Researcher: The target is the putative sulfur carrier protein NMB0681 from Neisseria meningitidis serogroup B: MNSETLDVTGLKCPLPILRAKKALAQMQQGDVLTVLATDGGAPGDFEAFCRQTGHVLLDASEQDGVFTLVVQHK

The starting binder is an antibody Fv: VH: QVQLVQSGAEVKKPGASVKVSCKGSGYTFTDGDMHWVRQAPGQRLEWIGEIDPGKDIIRYNQKFKGRVTLTVDISASTAYMELSSLRSEDTAVYYCARDLDPEIPGGIWGQGTLVTVSS VL: DVVMTQSPLSLPVTPGEPASISCRSSQSLSDFDGIILLNWYLQKPGQSPQLLIYGASNRASGVPDRFSGSGSGTDFTLKISRVEAEDVGVYYCMQDTYLPSTFGQGTKVEIK

The two are predicted to dock like this:
Amino acid sequence: MNSETLDVTGLKCPLPILRAKKALAQMQQGDVLTVLATDGGAPGDFEAFCRQTGHVLLDASEQDGVFTLVVQHK
Amino acid sequence: QVQLVQSGAEVKKPGASVKVSCKGSGYTFTDGDMHWVRQAPGQRLEWIGEIDPGKDIIRYNQKFKGRVTLTVDISASTAYMELSSLRSEDTAVYYCARDLDPEIPGGIWGQGTLVTVSS
Amino acid sequence: DVVMTQSPLSLPVTPGEPASISCRSSQSLSDFDGIILLNWYLQKPGQSPQLLIYGASNRASGVPDRFSGSGSGTDFTLKISRVEAEDVGVYYCMQDTYLPSTFGQGTKVEIK
């Protein structure tokens, strides 16, 4: 299983989703994408994105204004 | 017709607070963000923040975090910007601006509200 | 913050002549599935800003076709094919890709 980190800090929603979607399209089933974001809408957007696509949101946490969203490819 | 009508000019002393209102009409108030932007005399436009009344999400320019509060009253189709601990450098025209739809940001602007901070 | 740099800052023009305004961003605004959140505004004397161009190249409703926008990445241009007296004012570019949204310094267009 591969693990990748995507830094989308500074981007306004929904732009982080577009970058994550592009990154996940180049990944394989079971691979893990860790997304770093700062827009307060990101956790909700990623929850909805994973629900709609079938990817798994393994974790969503926040430290010092940075959200860490861990997405596992379906 | 989409319109944004702001409250009238204000004169404040340093250390006070000001609350500017922006009433929207001619559209569904929860369809898109409301932005706040200011322009000090002779200066460029400066983005203060935005509020998404439909998703209850607020975004602040970090420069103003701690001094600015954005709120909405959905039933009155009105957005508010409150700026506290006023300084003379906060003297500016304050604008509200809304997105024309979710994909066209900042398309309609209010008439502006002059806030003057002086001793 | 993304810095937006306009050139020139002052642009005296003769009526009927073309005008061109450059806007450069400190970070690329491209590579979001063709979405470019770069707007142009005109602030006429004594008025609030009005939207001219959104998405780098789309004219807002009611904007004359003498106004056009182009560019991608970090380099953007607003062109006025024939300047008219009503076009005087300060033109601003604005990016809405990165928080905080940021504006250029403005380009003052005036009749010489």

How does it sit?

Modeller: Every structure and outcome here is predicted by computation, not measured. Numbering is sequential along each chain, and binder residues are marked heavy or light.

Target Lys12, in a loop, forms salt bridges with heavy Glu50 in CDR-H2 and light Asp96 in CDR-L3, while heavy Arg59 pairs with target Asp39. Light Thr97 and Leu99 make backbone-to-backbone hydrogen bonds with target Lys12 and Gly10 respectively. CDR-L1 meets a target helix at Leu15 and Arg19.

Researcher: What does heavy Ile57 to Val do?

Modeller: This CDR-H2 isoleucine grazes target Gly41. With valine the modelled interface is essentially unchanged, so the starting design remains the incumbent, meaning the best so far. Valine has no consistent contact, while light Ser30 gains a backbone hydrogen bond to target Arg19. The lost methyl group seems dispensable.

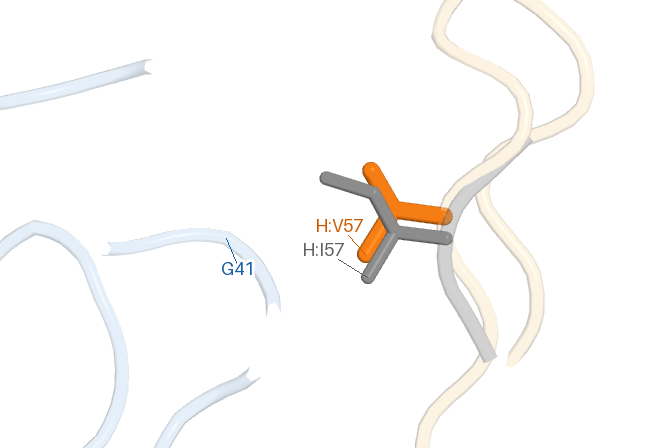
Heavy Ile57 to Val near target Gly41, with the old side chain gray, the new one orange and target residues blue. In every panel, a dashed line is a polar contact in that particular model; the text follows the consensus of the predictions, so the two can differ.

Researcher: And light Phe32 to Ser?

Modeller: The ring, in CDR-L1, lies against target Leu11, Leu15 and Arg19. The modelled interface deteriorates sharply, and the mutation is dropped. No reliable binding arrangement emerges, probably because a small polar serine cannot cover two leucines and the hydrocarbon stretch of an arginine.

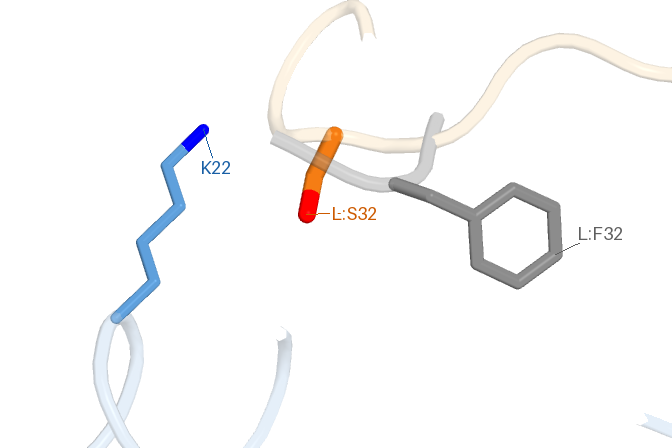
Light Phe32 to Ser with target Lys22, the old binder overlaid on the new pose.

Researcher: What about light Tyr98 to Trp?

Modeller: This CDR-L3 tyrosine rests on target Gly10 and Leu11. The modelled interface improves, making this the incumbent. Tryptophan touches the same two residues. Glycine leaves its backbone accessible, so the broader ring may cover that surface and the adjoining leucine more fully.

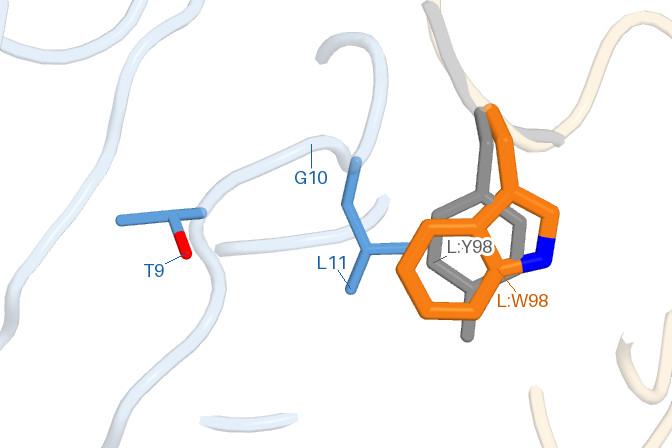
Light Tyr98 to Trp beside target Thr9, Gly10 and Leu11.

Researcher: How does heavy Ile57 to Val fare on that background?

Modeller: The isoleucine still just reaches target Gly41. The modelled interface holds about level, and the incumbent stays. Valine now settles against that glycine and light Ser101 gains a hydrogen bond to target Lys12, so added contacts need not mean a better design.

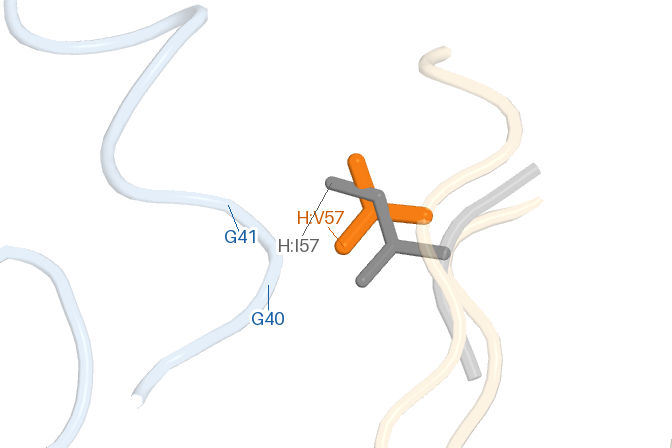
Heavy Ile57 to Val beside target Gly40 and Gly41.

Researcher: Suppose one step combines light Phe32 to Ser, Asp96 to Ser and Leu99 to Tyr?

Modeller: The phenylalanine covers target Leu11, Leu15 and Arg19, and the aspartate pairs with target Lys12. The leucine lies against target Lys12 and Asp39, its backbone bonded to Gly10. The modelled interface deteriorates greatly, and none is kept. The new contacts are too uncertain to describe. Losing the ring was already damaging alone; losing a salt bridge may add to that, but this step cannot separate the effects.

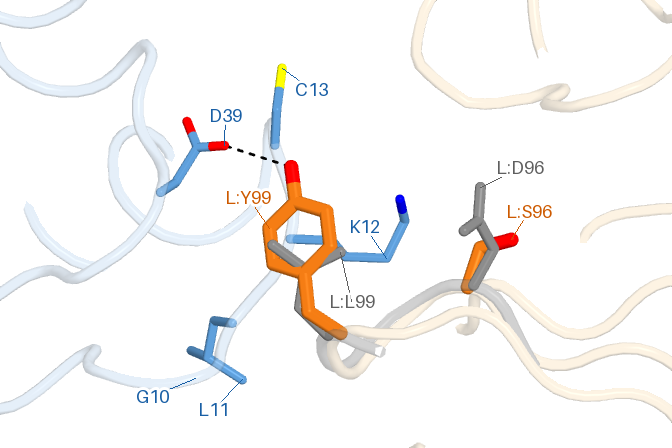
Light Leu99 to Tyr and Asp96 to Ser with target Gly10, Leu11, Lys12, Cys13 and Asp39.

Researcher: And heavy Gly32 to His, heavy Gly54 to Pro and light Leu99 to Tyr?

Modeller: Neither glycine, in CDR-H1 and CDR-H2 respectively, has a lasting target contact, whereas the leucine meets target Gly10, Lys12 and Asp39. There is a large deterioration in the modelled interface, so the incumbent stands. The binder cannot be placed with confidence. Replacing glycines could strain the loops, and tyrosine could crowd the salt bridges, but no single cause is isolated.

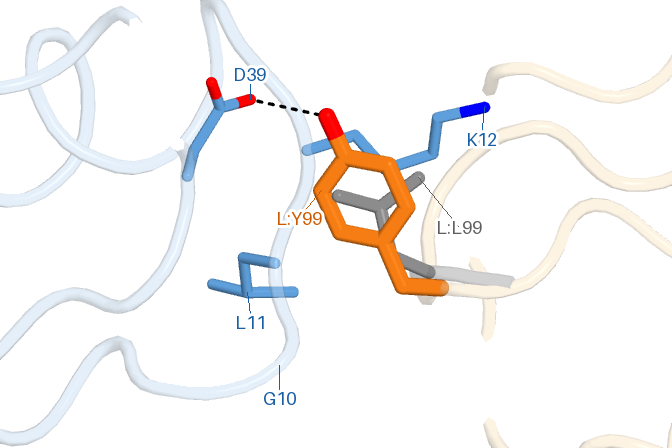
Light Leu99 to Tyr with target Gly10, Leu11, Lys12 and Asp39.

Researcher: What of heavy Gly106 to Ala, light Phe32 to Trp and light Ser101 to Val?

Modeller: The glycine in CDR-H3 and the serine in CDR-L3 lack regular target partners; the phenylalanine has target Leu11, Leu15 and Arg19. The modelled interface deteriorates severely, and the set is discarded. No dependable pose results. Tryptophan may be too bulky for the phenylalanine's place, though the other mutations could contribute.

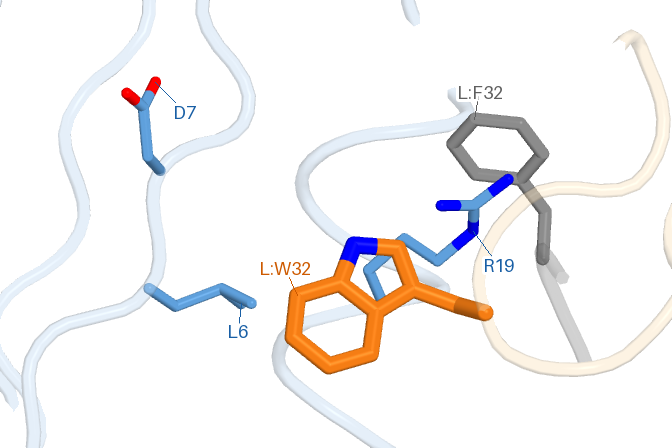
Light Phe32 to Trp with target Leu6, Asp7 and Arg19, the old binder overlaid on the new pose.

Researcher: How about heavy Ile57 to Val, light Phe32 to Tyr and light Ala60 to Phe?

Modeller: The isoleucine skims target Gly41, the phenylalanine occupies its leucine and arginine patch, and the alanine, in CDR-L2, has no stable contact. The modelled interface deteriorates steeply, leaving the incumbent in place. The resulting pose is uncertain. Valine alone was tolerated, so suspicion falls on the light mutations. Tyrosine's hydroxyl may be costly to bury against leucines.

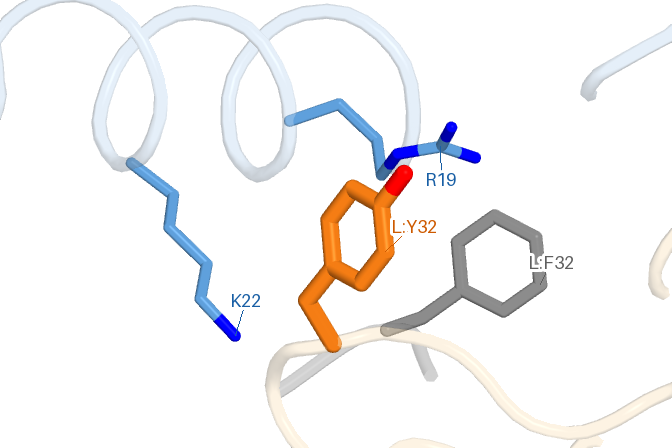
Light Phe32 to Tyr with target Arg19 and Lys22, the old binder overlaid on the new pose.

Researcher: And light Ala60 to Phe alone?

Modeller: The alanine does not consistently reach the target. The modelled interface stays much the same, and the mutation is not retained. Phenylalanine finds no steady partner either. That points toward light Tyr32 as the trouble in the previous step, although a combined effect remains possible.

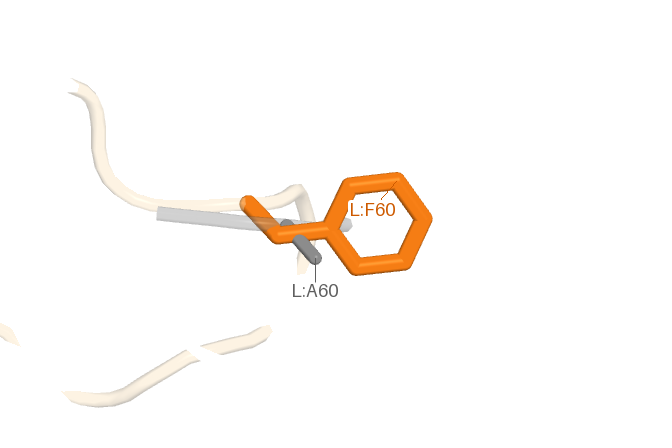
Light Ala60 to Phe, with no target residue near enough to draw.

Researcher: What happens with light Ile35 to Leu?

Modeller: This CDR-L1 isoleucine brushes target Leu18. Little changes in the modelled interface, so isoleucine stays. Leucine lightly touches target Leu15 and Leu18, and light Ser101 gains a hydrogen bond to target Lys12. These similar hydrophobic side chains seem interchangeable at such a glancing contact.

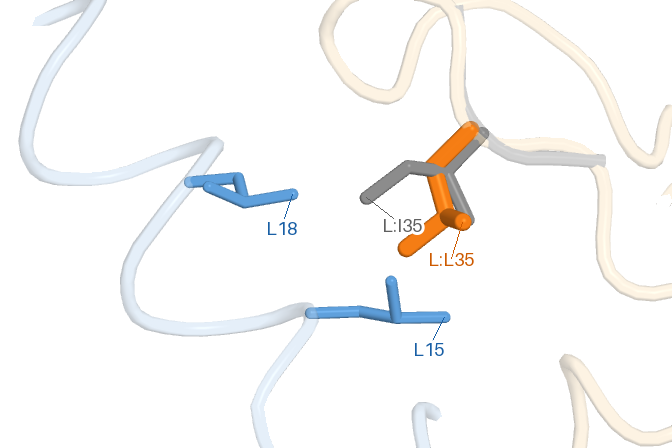
Light Ile35 to Leu beside target Leu15 and Leu18.

Researcher: And light Ser101 to Thr?

Modeller: In the incumbent, the serine has no persistent target contact. Here the modelled interface improves, and threonine is carried forward. It just reaches target Lys12, which hardly explains the gain. Adding a methyl while keeping a hydroxyl may steady CDR-L3 around that lysine. Valine appeared here only alongside other mutations, so the need for the hydroxyl is unproven.

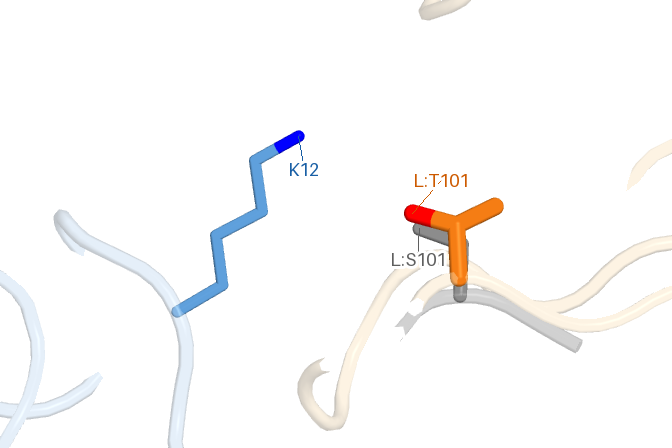
Light Ser101 to Thr beside target Lys12.

Researcher: What does heavy Gly32 to His do by itself?

Modeller: The glycine has no regular contact with the target. The modelled interface deteriorates markedly, so glycine is kept. Histidine has no regular contact either, although heavy Ile57 now rests on target Gly41 and heavy Glu103 on target Pro14. The contacts do not explain the loss. CDR-H1 may need glycine's small size or backbone freedom.

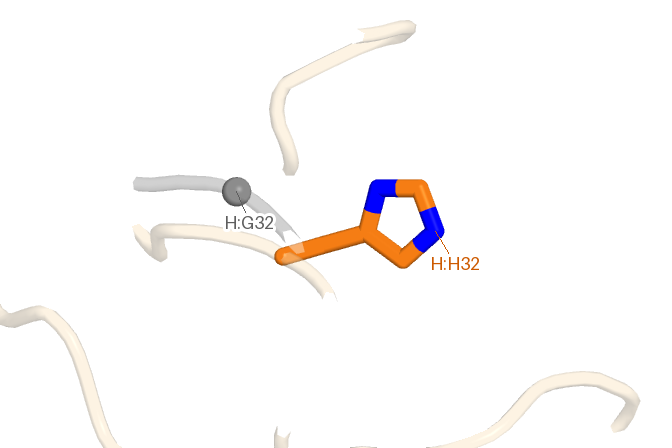
Heavy Gly32 to His, with no target residue near enough to draw.

Researcher: And heavy Ile57 to Asn?

Modeller: The isoleucine makes only faint contact with target Gly41. With asparagine the modelled interface deteriorates by a wide margin, and the incumbent holds. Asparagine hydrogen-bonds to target Asp39, while heavy Arg59 comes close to target Lys12, positive against positive. The new polar group may disturb the neighbouring salt bridges in a way that nonpolar isoleucine and valine do not.

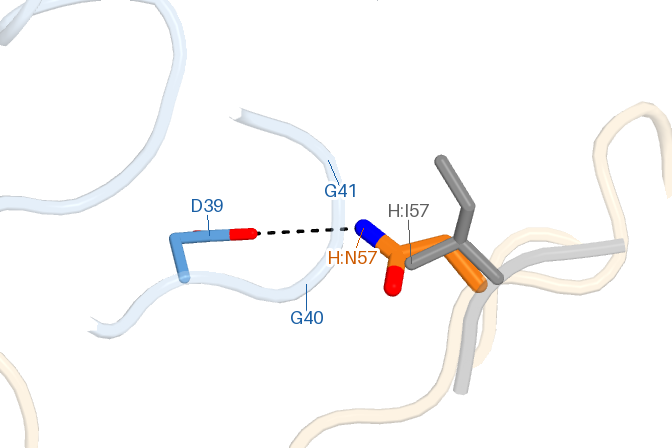
Heavy Ile57 to Asn beside target Asp39, Gly40 and Gly41.

Researcher: What about heavy Ile57 to Val, Asp101 to Thr and Gly106 to Ala together?

Modeller: The isoleucine grazes target Gly41, and the other two, both in CDR-H3, have no sustained contact. The modelled interface improves, and all three enter the incumbent. Valine also grazes that glycine, while threonine and alanine gain no steady partners, so the contacts leave the gain unexplained. Since valine alone was neutral twice, a change in CDR-H3 shape or charge is plausible, but no one mutation can take the credit.

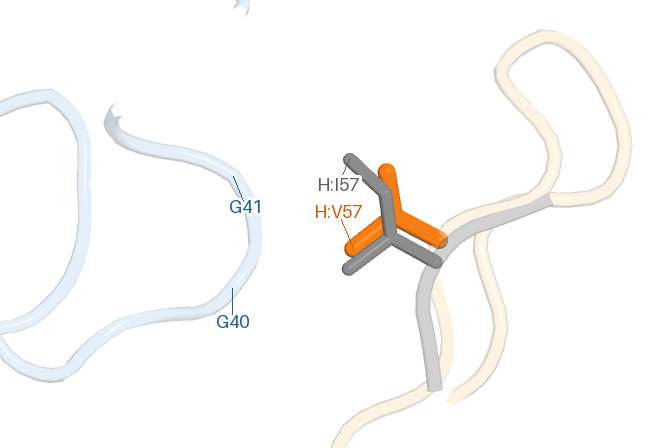
Heavy Ile57 to Val with target Gly40 and Gly41.

Researcher: Which design is best overall?

Modeller: It carries light Tyr98 to Trp and Ser101 to Thr, plus heavy Ile57 to Val, Asp101 to Thr and Gly106 to Ala. Its modelled interface improves greatly on the start, and is predicted with moderate confidence. The sequence is: VH: QVQLVQSGAEVKKPGASVKVSCKGSGYTFTDGDMHWVRQAPGQRLEWIGEIDPGKDVIRYNQKFKGRVTLTVDISASTAYMELSSLRSEDTAVYYCARDLTPEIPAGIWGQGTLVTVSS VL: DVVMTQSPLSLPVTPGEPASISCRSSQSLSDFDGIILLNWYLQKPGQSPQLLIYGASNRASGVPDRFSGSGSGTDFTLKISRVEAEDVGVYYCMQDTWLPTTFGQGTKVEIK

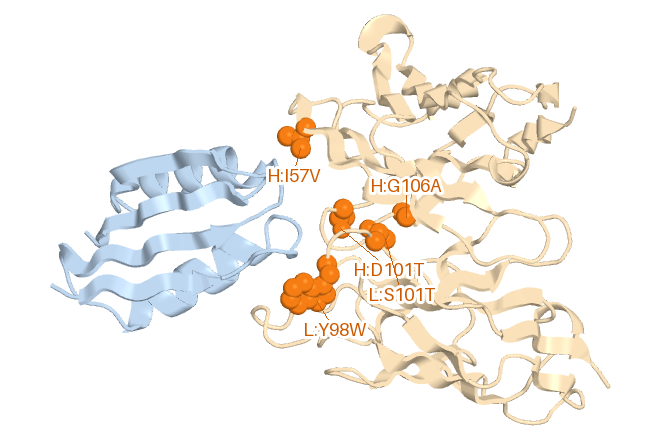
The whole final complex, with the target pale blue, the binder pale orange and side chains that differ from the start as orange spheres.

Researcher: So what does this target want from a binder?

Modeller: The predictions favor acidic side chains at heavy 50 and light 96 around target Lys12, arginine at heavy 59 opposite target Asp39, and backbone pairing from light Thr97 and Leu99 to the target loop. These contacts persist from start to finish, though none was tested alone. They also favor phenylalanine at light 32 over target Leu11, Leu15 and Arg19, tryptophan at light 98 over target Gly10 and Leu11, and threonine at light 101. Heavy 57 does best nonpolar, and its valine is favored as a set with heavy Thr101 and Ala106.

They argue against serine at light 32, histidine at heavy 32 and asparagine at heavy 57, despite its extra hydrogen bond. Larger rings at light 32 and tyrosine at light 99 also look unfavorable, though that evidence comes only from combined mutations.